# Changes to a nanobody against muconolactone Delta-isomerase

The target was muconolactone Delta-isomerase from Actinomycetes.

Target sequence: MTSHFIVQIELAAPDDLSAETLVSLRAQETVRARELAEAGALIRLWRIPTRWANIGLWAADDEAALRSTLDSLPLRSLMTITISPVVRHPSDPDGDCNQRTDQR

Starting nanobody, numbered sequentially along the chain: EVQLVESGGGLVQPGGSLRLSCAASGGTSDDDQMGWFRQAPGKEREFVAAIYPRSGISAYADSVKGRFTISADNSKNTAYLQMNSLKPEDTAVYYCAKVGEDFSADWGQGTLVTVSS

Co-folded model of the target and the binder:
Amino acid sequence: MTSHFIVQIELAAPDDLSAETLVSLRAQETVRARELAEAGALIRLWRIPTRWANIGLWAADDEAALRSTLDSLPLRSLMTITISPVVRHPSDPDGDCNQRTDQR
Amino acid sequence: EVQLVESGGGLVQPGGSLRLSCAASGGTSDDDQMGWFRQAPGKEREFVAAIYPRSGISAYADSVKGRFTISADNSKNTAYLQMNSLKPEDTAVYYCAKVGEDFSADWGQGTLVTVSS
Repeated sequence: MTSHFIVQIELAAPDDLSAETLVSLRAQETVRARELAEAGALIRLWRIPTRWANIGLWAADDEAALRSTLDSLPLRSLMTITISPVVRHPSDPDGDCNQRTDQR
Repeated sequence: EVQLVESGGGLVQPGGSLRLSCAASGGTSDDDQMGWFRQAPGKEREFVAAIYPRSGISAYADSVKGRFTISADNSKNTAYLQMNSLKPEDTAVYYCAKVGEDFSADWGQGTLVTVSS
């Protein structure tokens, strides 16, 4: 059974992190994110425009599986993460998907 | 929309050299990184090298340090990967990417490099 989560990620690099290391980690992150999107784990992603931060819609079997996935991100050590479980709201304007109760 | 076109792949003997090019068009930002990645058959895509074109700050995978050099020509929106002392283990499809701040990349279609006797 697949559950959905809103994940907010805030990133900050410590002052003593080398620029070369950051370049490498950012590049590696894009590969991992591509894998996660192809697997259906990362569904939607929104940038917060004034900060190094994003909000995403993620899928996982449960919160423990989600945290394991997030821990695999190359930039994980720079992240502060907030996870909120979500289900489809009956008043969601996208009425196409409102035929089943899959919510938790 | 960014379009990336890789070129320069081919067949080369061990110890040889190749130079890959990645020309970007469509939606350029001087603040994004350019990167090279590779994928051998049956393996996951892996990081090779990346550069911040404006500053020239770059990074390499340990397996290619000292052999590969990444560079950028900002007037042409092009990144280059000079590959020297090539080994059979370097055989892969090489992909260029424009790397954003958070998870994002635009990928090229890849160019094949084969290193074999």

All structures and binding outcomes described here were computed, and none was measured in an assay.

## A50V/S58L/E101D

In the binder's CDR2, Ala50 grazed target Val23 and Ala27, and Ser58 grazed Glu20 and Val23. Glu101 in CDR3 made a backbone hydrogen bond to target Trp52. The calculation strongly disfavored this candidate relative to the starting design, which remained the parent sequence. No reliable pose emerged, so the contacts offered no explanation.

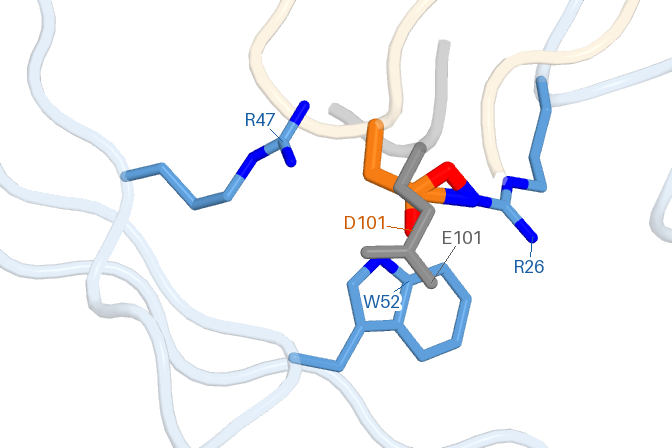
E101D is shown near target Arg26, Arg47 and Trp52, with the old side chain gray, the new one orange and target residues blue. Dashes in these pictures mark polar contacts in a single prediction; the text follows the consensus of the predictions, so the two can differ.

## I51Q/I57L/A105F

Binder Ile51 lightly touched target Val23, Ile57 lay against Ala19 and Glu20, and Ala105 rested on Thr30. Predicted binding was greatly reduced, and the model could not place the nanobody with confidence. A phenyl ring may have been too large beside target Thr30, though either CDR2 change could also have been responsible.

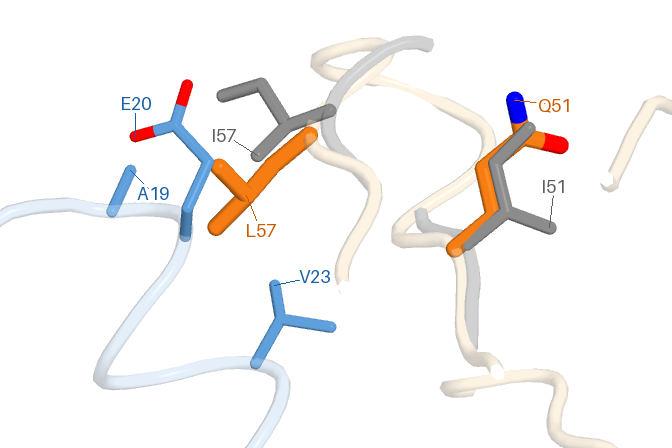
I57L and I51Q are laid onto the parent's pose beside target Ala19, Glu20 and Val23.

## A59L/G100Y/E101F

Binder Ala59 sat against target Val23 and Ser24, while the backbones of Gly100 and Glu101 hydrogen-bonded to target Arg26 and Trp52, respectively. By the model, this candidate was far less likely to bind. It had no dependable pose, perhaps because bulky side chains had replaced two very small residues lying close to the target helix.

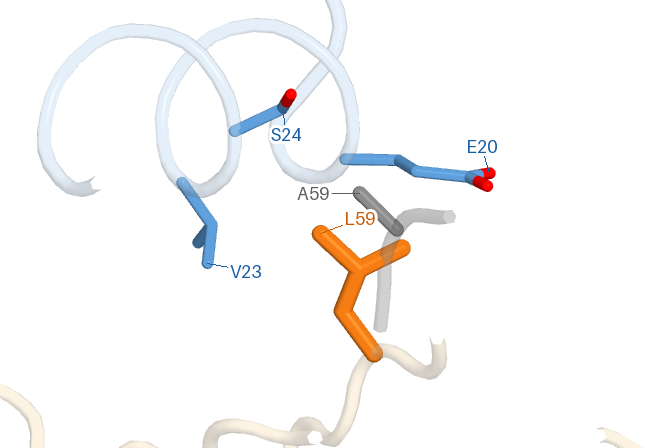
A59L is shown with target Glu20, Val23 and Ser24.

## D102L

Asp102 in the binder's CDR3 formed a salt bridge with Arg47 on a target strand. With leucine there, the candidate was a poorer predicted binder. Leu102 lay instead against target Ile9, Leu11, Glu29 and Asn54, and that new packing apparently did not repay the lost charge pair.

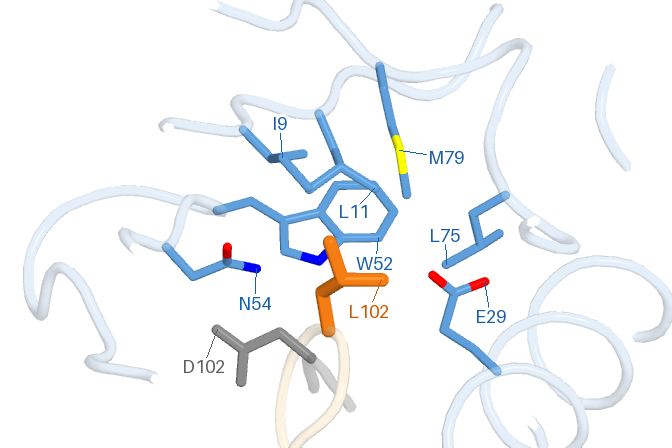
D102L is shown among target Ile9, Leu11, Glu29, Trp52, Asn54, Leu75 and Met79.

## D102S

The same aspartate, the partner of target Arg47, became serine. Predicted binding was reduced. Ser102 only brushed target Leu45, Arg47, Ala53 and Asn54, suggesting that a small neutral hydroxyl could not stand in for the carboxylate.

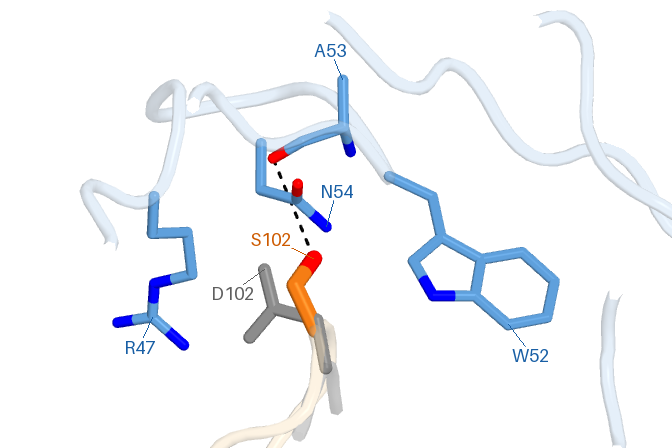
D102S is shown with target Arg47, Trp52, Ala53 and Asn54.

## Q33Y/Y52E/D102L

Gln33 in the binder's CDR1 hydrogen-bonded to the backbone of target Val23 and leaned on Val23 and Arg26. Binder Tyr52 hydrogen-bonded to target Arg26, and Asp102 paired with Arg47. The calculation disfavored the combination.

Tyr33 kept the packing without the hydrogen bond, Glu52 found no stable partner, and Leu102 lay on target Leu45 and Trp46. Binder Val99 gained contact with target Ala27, but Gly100 and Glu101 lost their backbone bonds and Phe103 left target Ile9. The loss of so much polar anchoring probably outweighed the added packing.

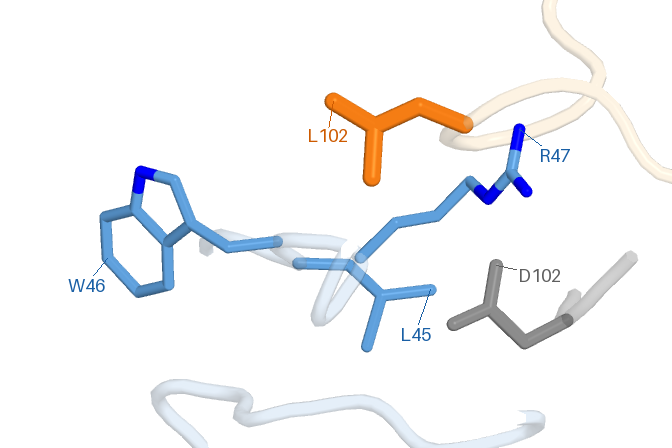
D102L is shown near target Leu45, Trp46 and Arg47, with the parent laid onto the new pose.

## Q33W/F103Y

Binder Gln33 held the backbone of target Val23, and Phe103 occupied a largely hydrophobic target pocket formed by Ile9, Glu29, Ala33, Leu45, Asn54 and Leu73. This candidate was a much poorer predicted binder and had no trustworthy pose. Burying a hydroxyl in that pocket may have been costly, as may fitting an indole against the helix.

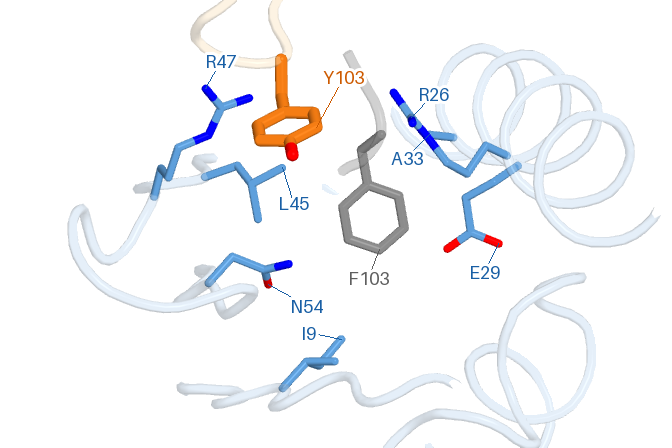
F103Y is laid onto the parent's pose among target Ile9, Arg26, Glu29, Ala33, Leu45, Arg47 and Asn54.

## E101R

Binder Glu101 engaged target Trp52 through a backbone hydrogen bond. The change to arginine was favored by the calculation and entered the parent sequence. Arg101 kept the bond and also lay against Trp52. Arginine's long chain and flat, cationic head suit an aromatic ring, which plausibly explained the gain.

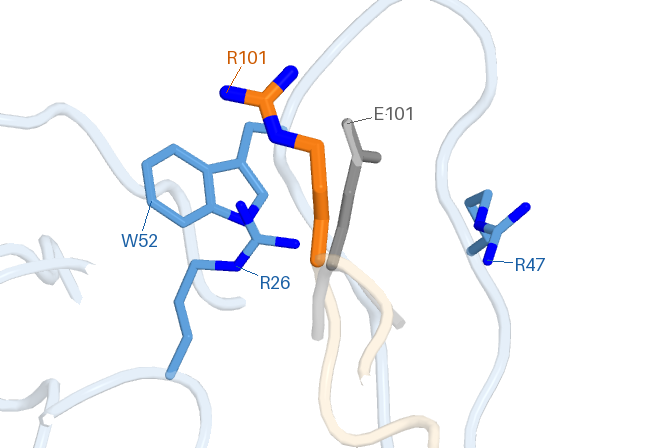
E101R is shown with target Arg26, Arg47 and Trp52.

## D31P/D102I

In the new parent, Asp31 of CDR1 made a backbone hydrogen bond and a salt bridge to target Arg26, and Asp102 both touched and paired with target Arg47. Predicted binding was sharply reduced.

Pro31 made no lasting contact, and Ile102 touched target Leu11. Binder Val99 also lost a backbone bond to Arg26, and Arg101 lost its packing against Trp52. Loosening the hold on both target arginines at once was the likely cost.

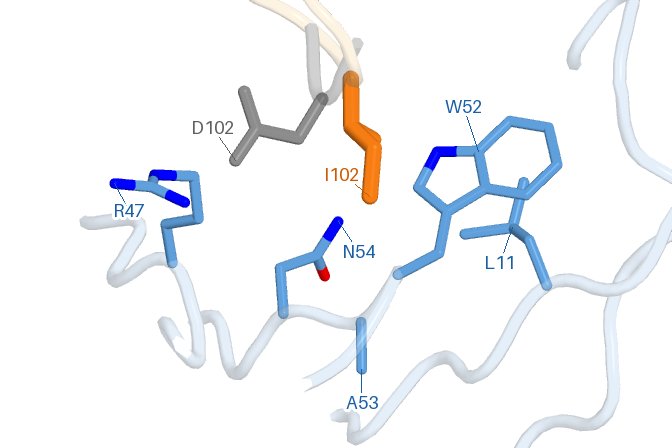
D102I is shown with target Leu11, Arg47, Trp52, Ala53 and Asn54.

## D32G

Binder Asp32 made only glancing contact with target Arg26. With glycine there, the nanobody was less likely to bind, by the model. Gly32 had no persistent contact, and binder Asp31 and Val99 both lost their backbone bonds to Arg26. The aspartate may have supported a loop shape that the more flexible glycine did not hold.

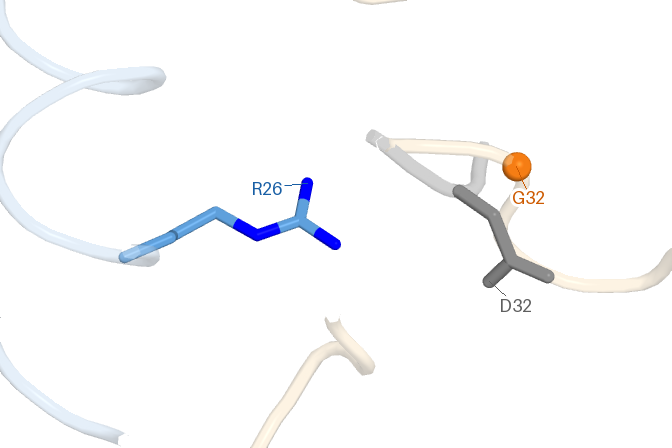
D32G is shown beside target Arg26.

## D32V/I51V/G100S

Binder Asp32 and Ile51 skimmed target Arg26 and Val23, respectively, and the Gly100 backbone bonded to Arg26. The candidate was heavily disfavored by the calculation, which found no convincing pose. Position 100 may have needed glycine's small size or backbone freedom, but that change was not tested alone.

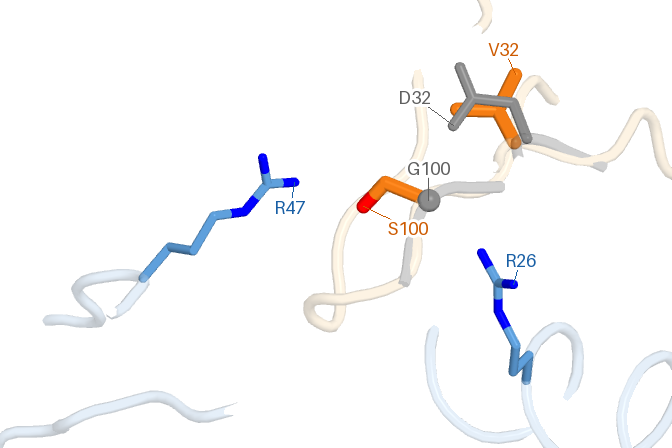
G100S and D32V are shown with target Arg26 and Arg47.

## I57P/A59P

In CDR2, Ile57 covered target Ala19 and Glu20, and Ala59 covered Val23 and Ser24. The double proline was a far poorer predicted binder.

Pro57 retained only Glu20, while Pro59 touched Glu20, Val23 and Ser24. Binder Ser104 gained a hydrogen bond to target Arg47, but Gln33 lost its packing with Arg26, and framework Phe47 came away from Ser24 and Gln28. Prolines restrict the backbone and lack an amide hydrogen, so they may have distorted the CDR2 strand and shifted its neighbors.

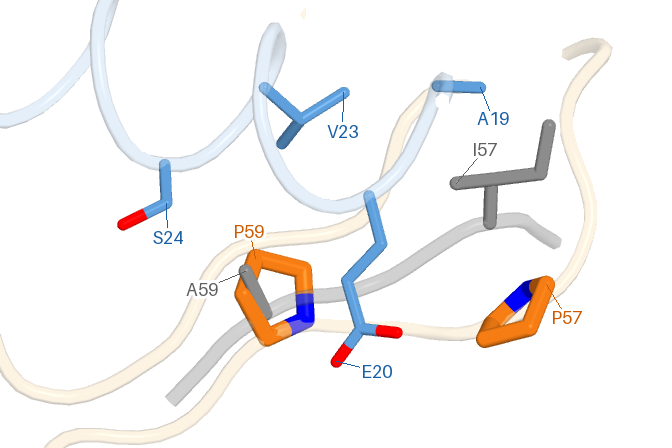
A59P and I57P are shown with target Ala19, Glu20, Val23 and Ser24.

## D102L/F103M

Binder Asp102 paired with target Arg47, and Phe103 in this parent sat among target Ile9, Glu29, Ala33, Leu45 and Met79. Predicted binding was improved, and both changes joined Arg101 in the parent sequence.

Leu102 lay against target Leu11, Glu29, Ala53 and Asn54, while Met103 contacted Glu29, Ala33, Leu45, Trp58 and Leu73. Flexible methionine may have let the two side chains fit together well enough to offset the lost salt bridge. D102L alone had been disfavored, but that was before Arg101 arrived, so the difference could not be assigned solely to Met103.

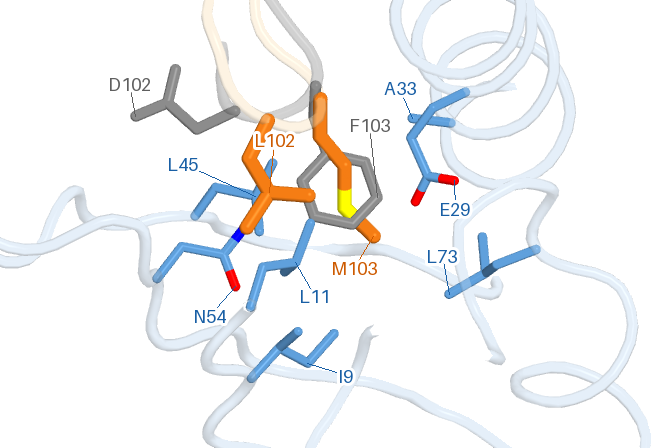
F103M and D102L are shown among target Ile9, Leu11, Glu29, Ala33, Leu45, Asn54 and Leu73.

## Q33E

Binder Gln33 still bonded to the backbone of target Val23 and rested on Val23 and Arg26. Glutamate was disfavored by the calculation. It preserved the packing and formed a salt bridge with Arg26, but the Val23 bond disappeared, as did binder Asp31's backbone bond to Arg26. An amide can donate a hydrogen bond to a backbone carbonyl and a carboxylate cannot, which seemed to matter more than an extra charge pair.

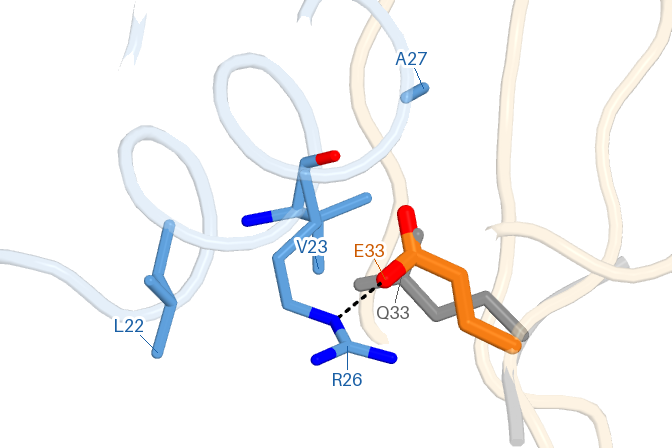
Q33E is shown with target Leu22, Val23, Arg26 and Ala27.

## S58A/V99I/S104E

Binder Ser58 brushed target Glu20 and Val23, the Val99 backbone bonded to Arg26, and Ser104 hydrogen-bonded to Arg47. By the model, this candidate was more likely to bind, and it became the parent sequence.

Ala58 grazed only Glu20. Ile99 kept the backbone bond and added packing against target Arg26 and Ala27, and Glu104 formed a salt bridge with Arg47. Binder Phe47 lost contact with target Ser24, as did Leu102 with Glu29. Restoring an acidic partner for Arg47 and filling space beside the helix could both have helped, though neither was isolated.

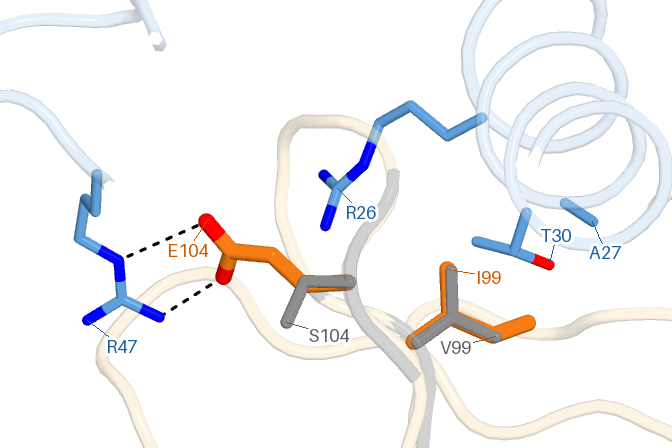
V99I and S104E are shown with target Arg26, Ala27, Thr30 and Arg47.

## A59Y/I99F

Binder Ala59 lay against target Val23 and Ser24, and Ile99 against Arg26 and Ala27, with its backbone bonded to Arg26. The two aromatic replacements greatly reduced predicted binding. No credible pose remained, possibly because there was too little room for rings along this face of the helix.

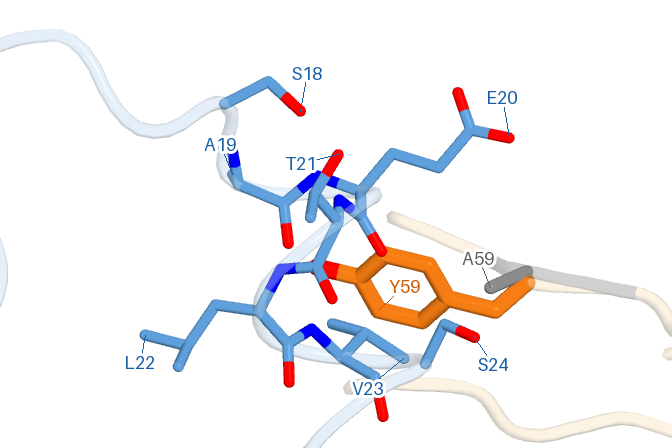
A59Y is laid onto the parent's pose beside target Ser18 through Ser24.

## S29D/Q33W/G100E

Ser29 in CDR1 had no consistent target contact, Gln33 engaged target Val23 and Arg26, and the Gly100 backbone bonded to Arg26. The calculation strongly disfavored this candidate and left its placement uncertain. Crowding at binder positions 33 or 100 would fit the earlier candidates, but there were no dependable contacts to confirm it.

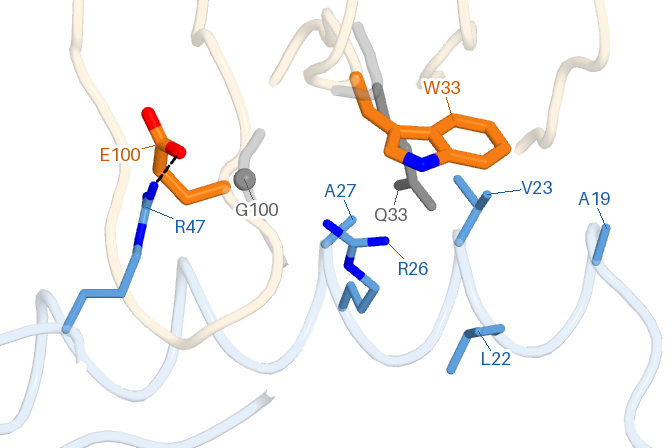
Q33W and G100E are shown with target Ala19, Leu22, Val23, Arg26, Ala27 and Arg47.

## The final design and what the target wanted

The best design carried S58A/V99I/E101R/D102L/F103M/S104E. It was a far better predicted binder than the starting nanobody, and its interface was modelled with confidence.

Final sequence: EVQLVESGGGLVQPGGSLRLSCAASGGTSDDDQMGWFRQAPGKEREFVAAIYPRSGIAAYADSVKGRFTISADNSKNTAYLQMNSLKPEDTAVYYCAKIGRLMEADWGQGTLVTVSS

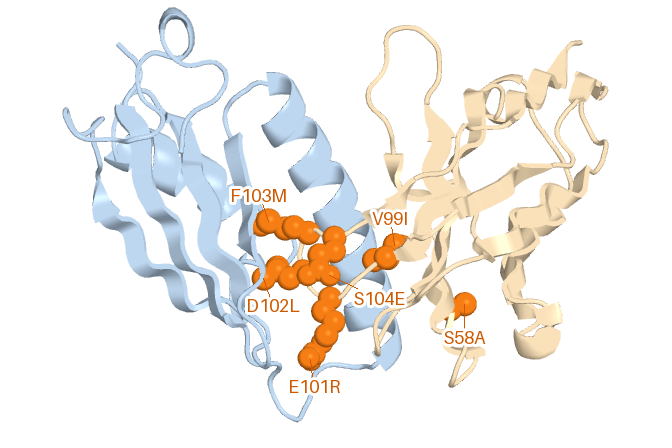
The final complex is shown with the target pale blue, the binder pale orange and the side chains that differ from the start as orange spheres.

The predictions favored a CDR3 that combined hydrophobic packing with an acidic partner for target Arg47. Ile99 lay on the helix, Arg101 on target Trp52, and Leu102 against the target strands, while Met103 filled the pocket between helix and strands. The acid came first from Asp102 and finally from Glu104. Leucine at 102 was favored only alongside Arg101 and Met103.

Along the target helix, the favored designs kept an amide at binder position 33 for the Val23 backbone, and the final one held Arg26 through the backbones of Asp31, Ile99 and Gly100. Binder Phe37, Phe47, Ile57, Ala59, Ala105 and Trp107 supplied nonpolar packing. Framework Glu44 and Arg45 remained near like charges on target Glu35 and Arg34, and were never varied.

Single changes argued against glycine at binder position 32, glutamate at 33 and simply removing Arg47's acidic partner. The predictions also disfavored prolines in CDR1 or CDR2, aromatic rings at 33, and anything larger than alanine at 59 or glycine at 100, although those changes were only ever tested in combination.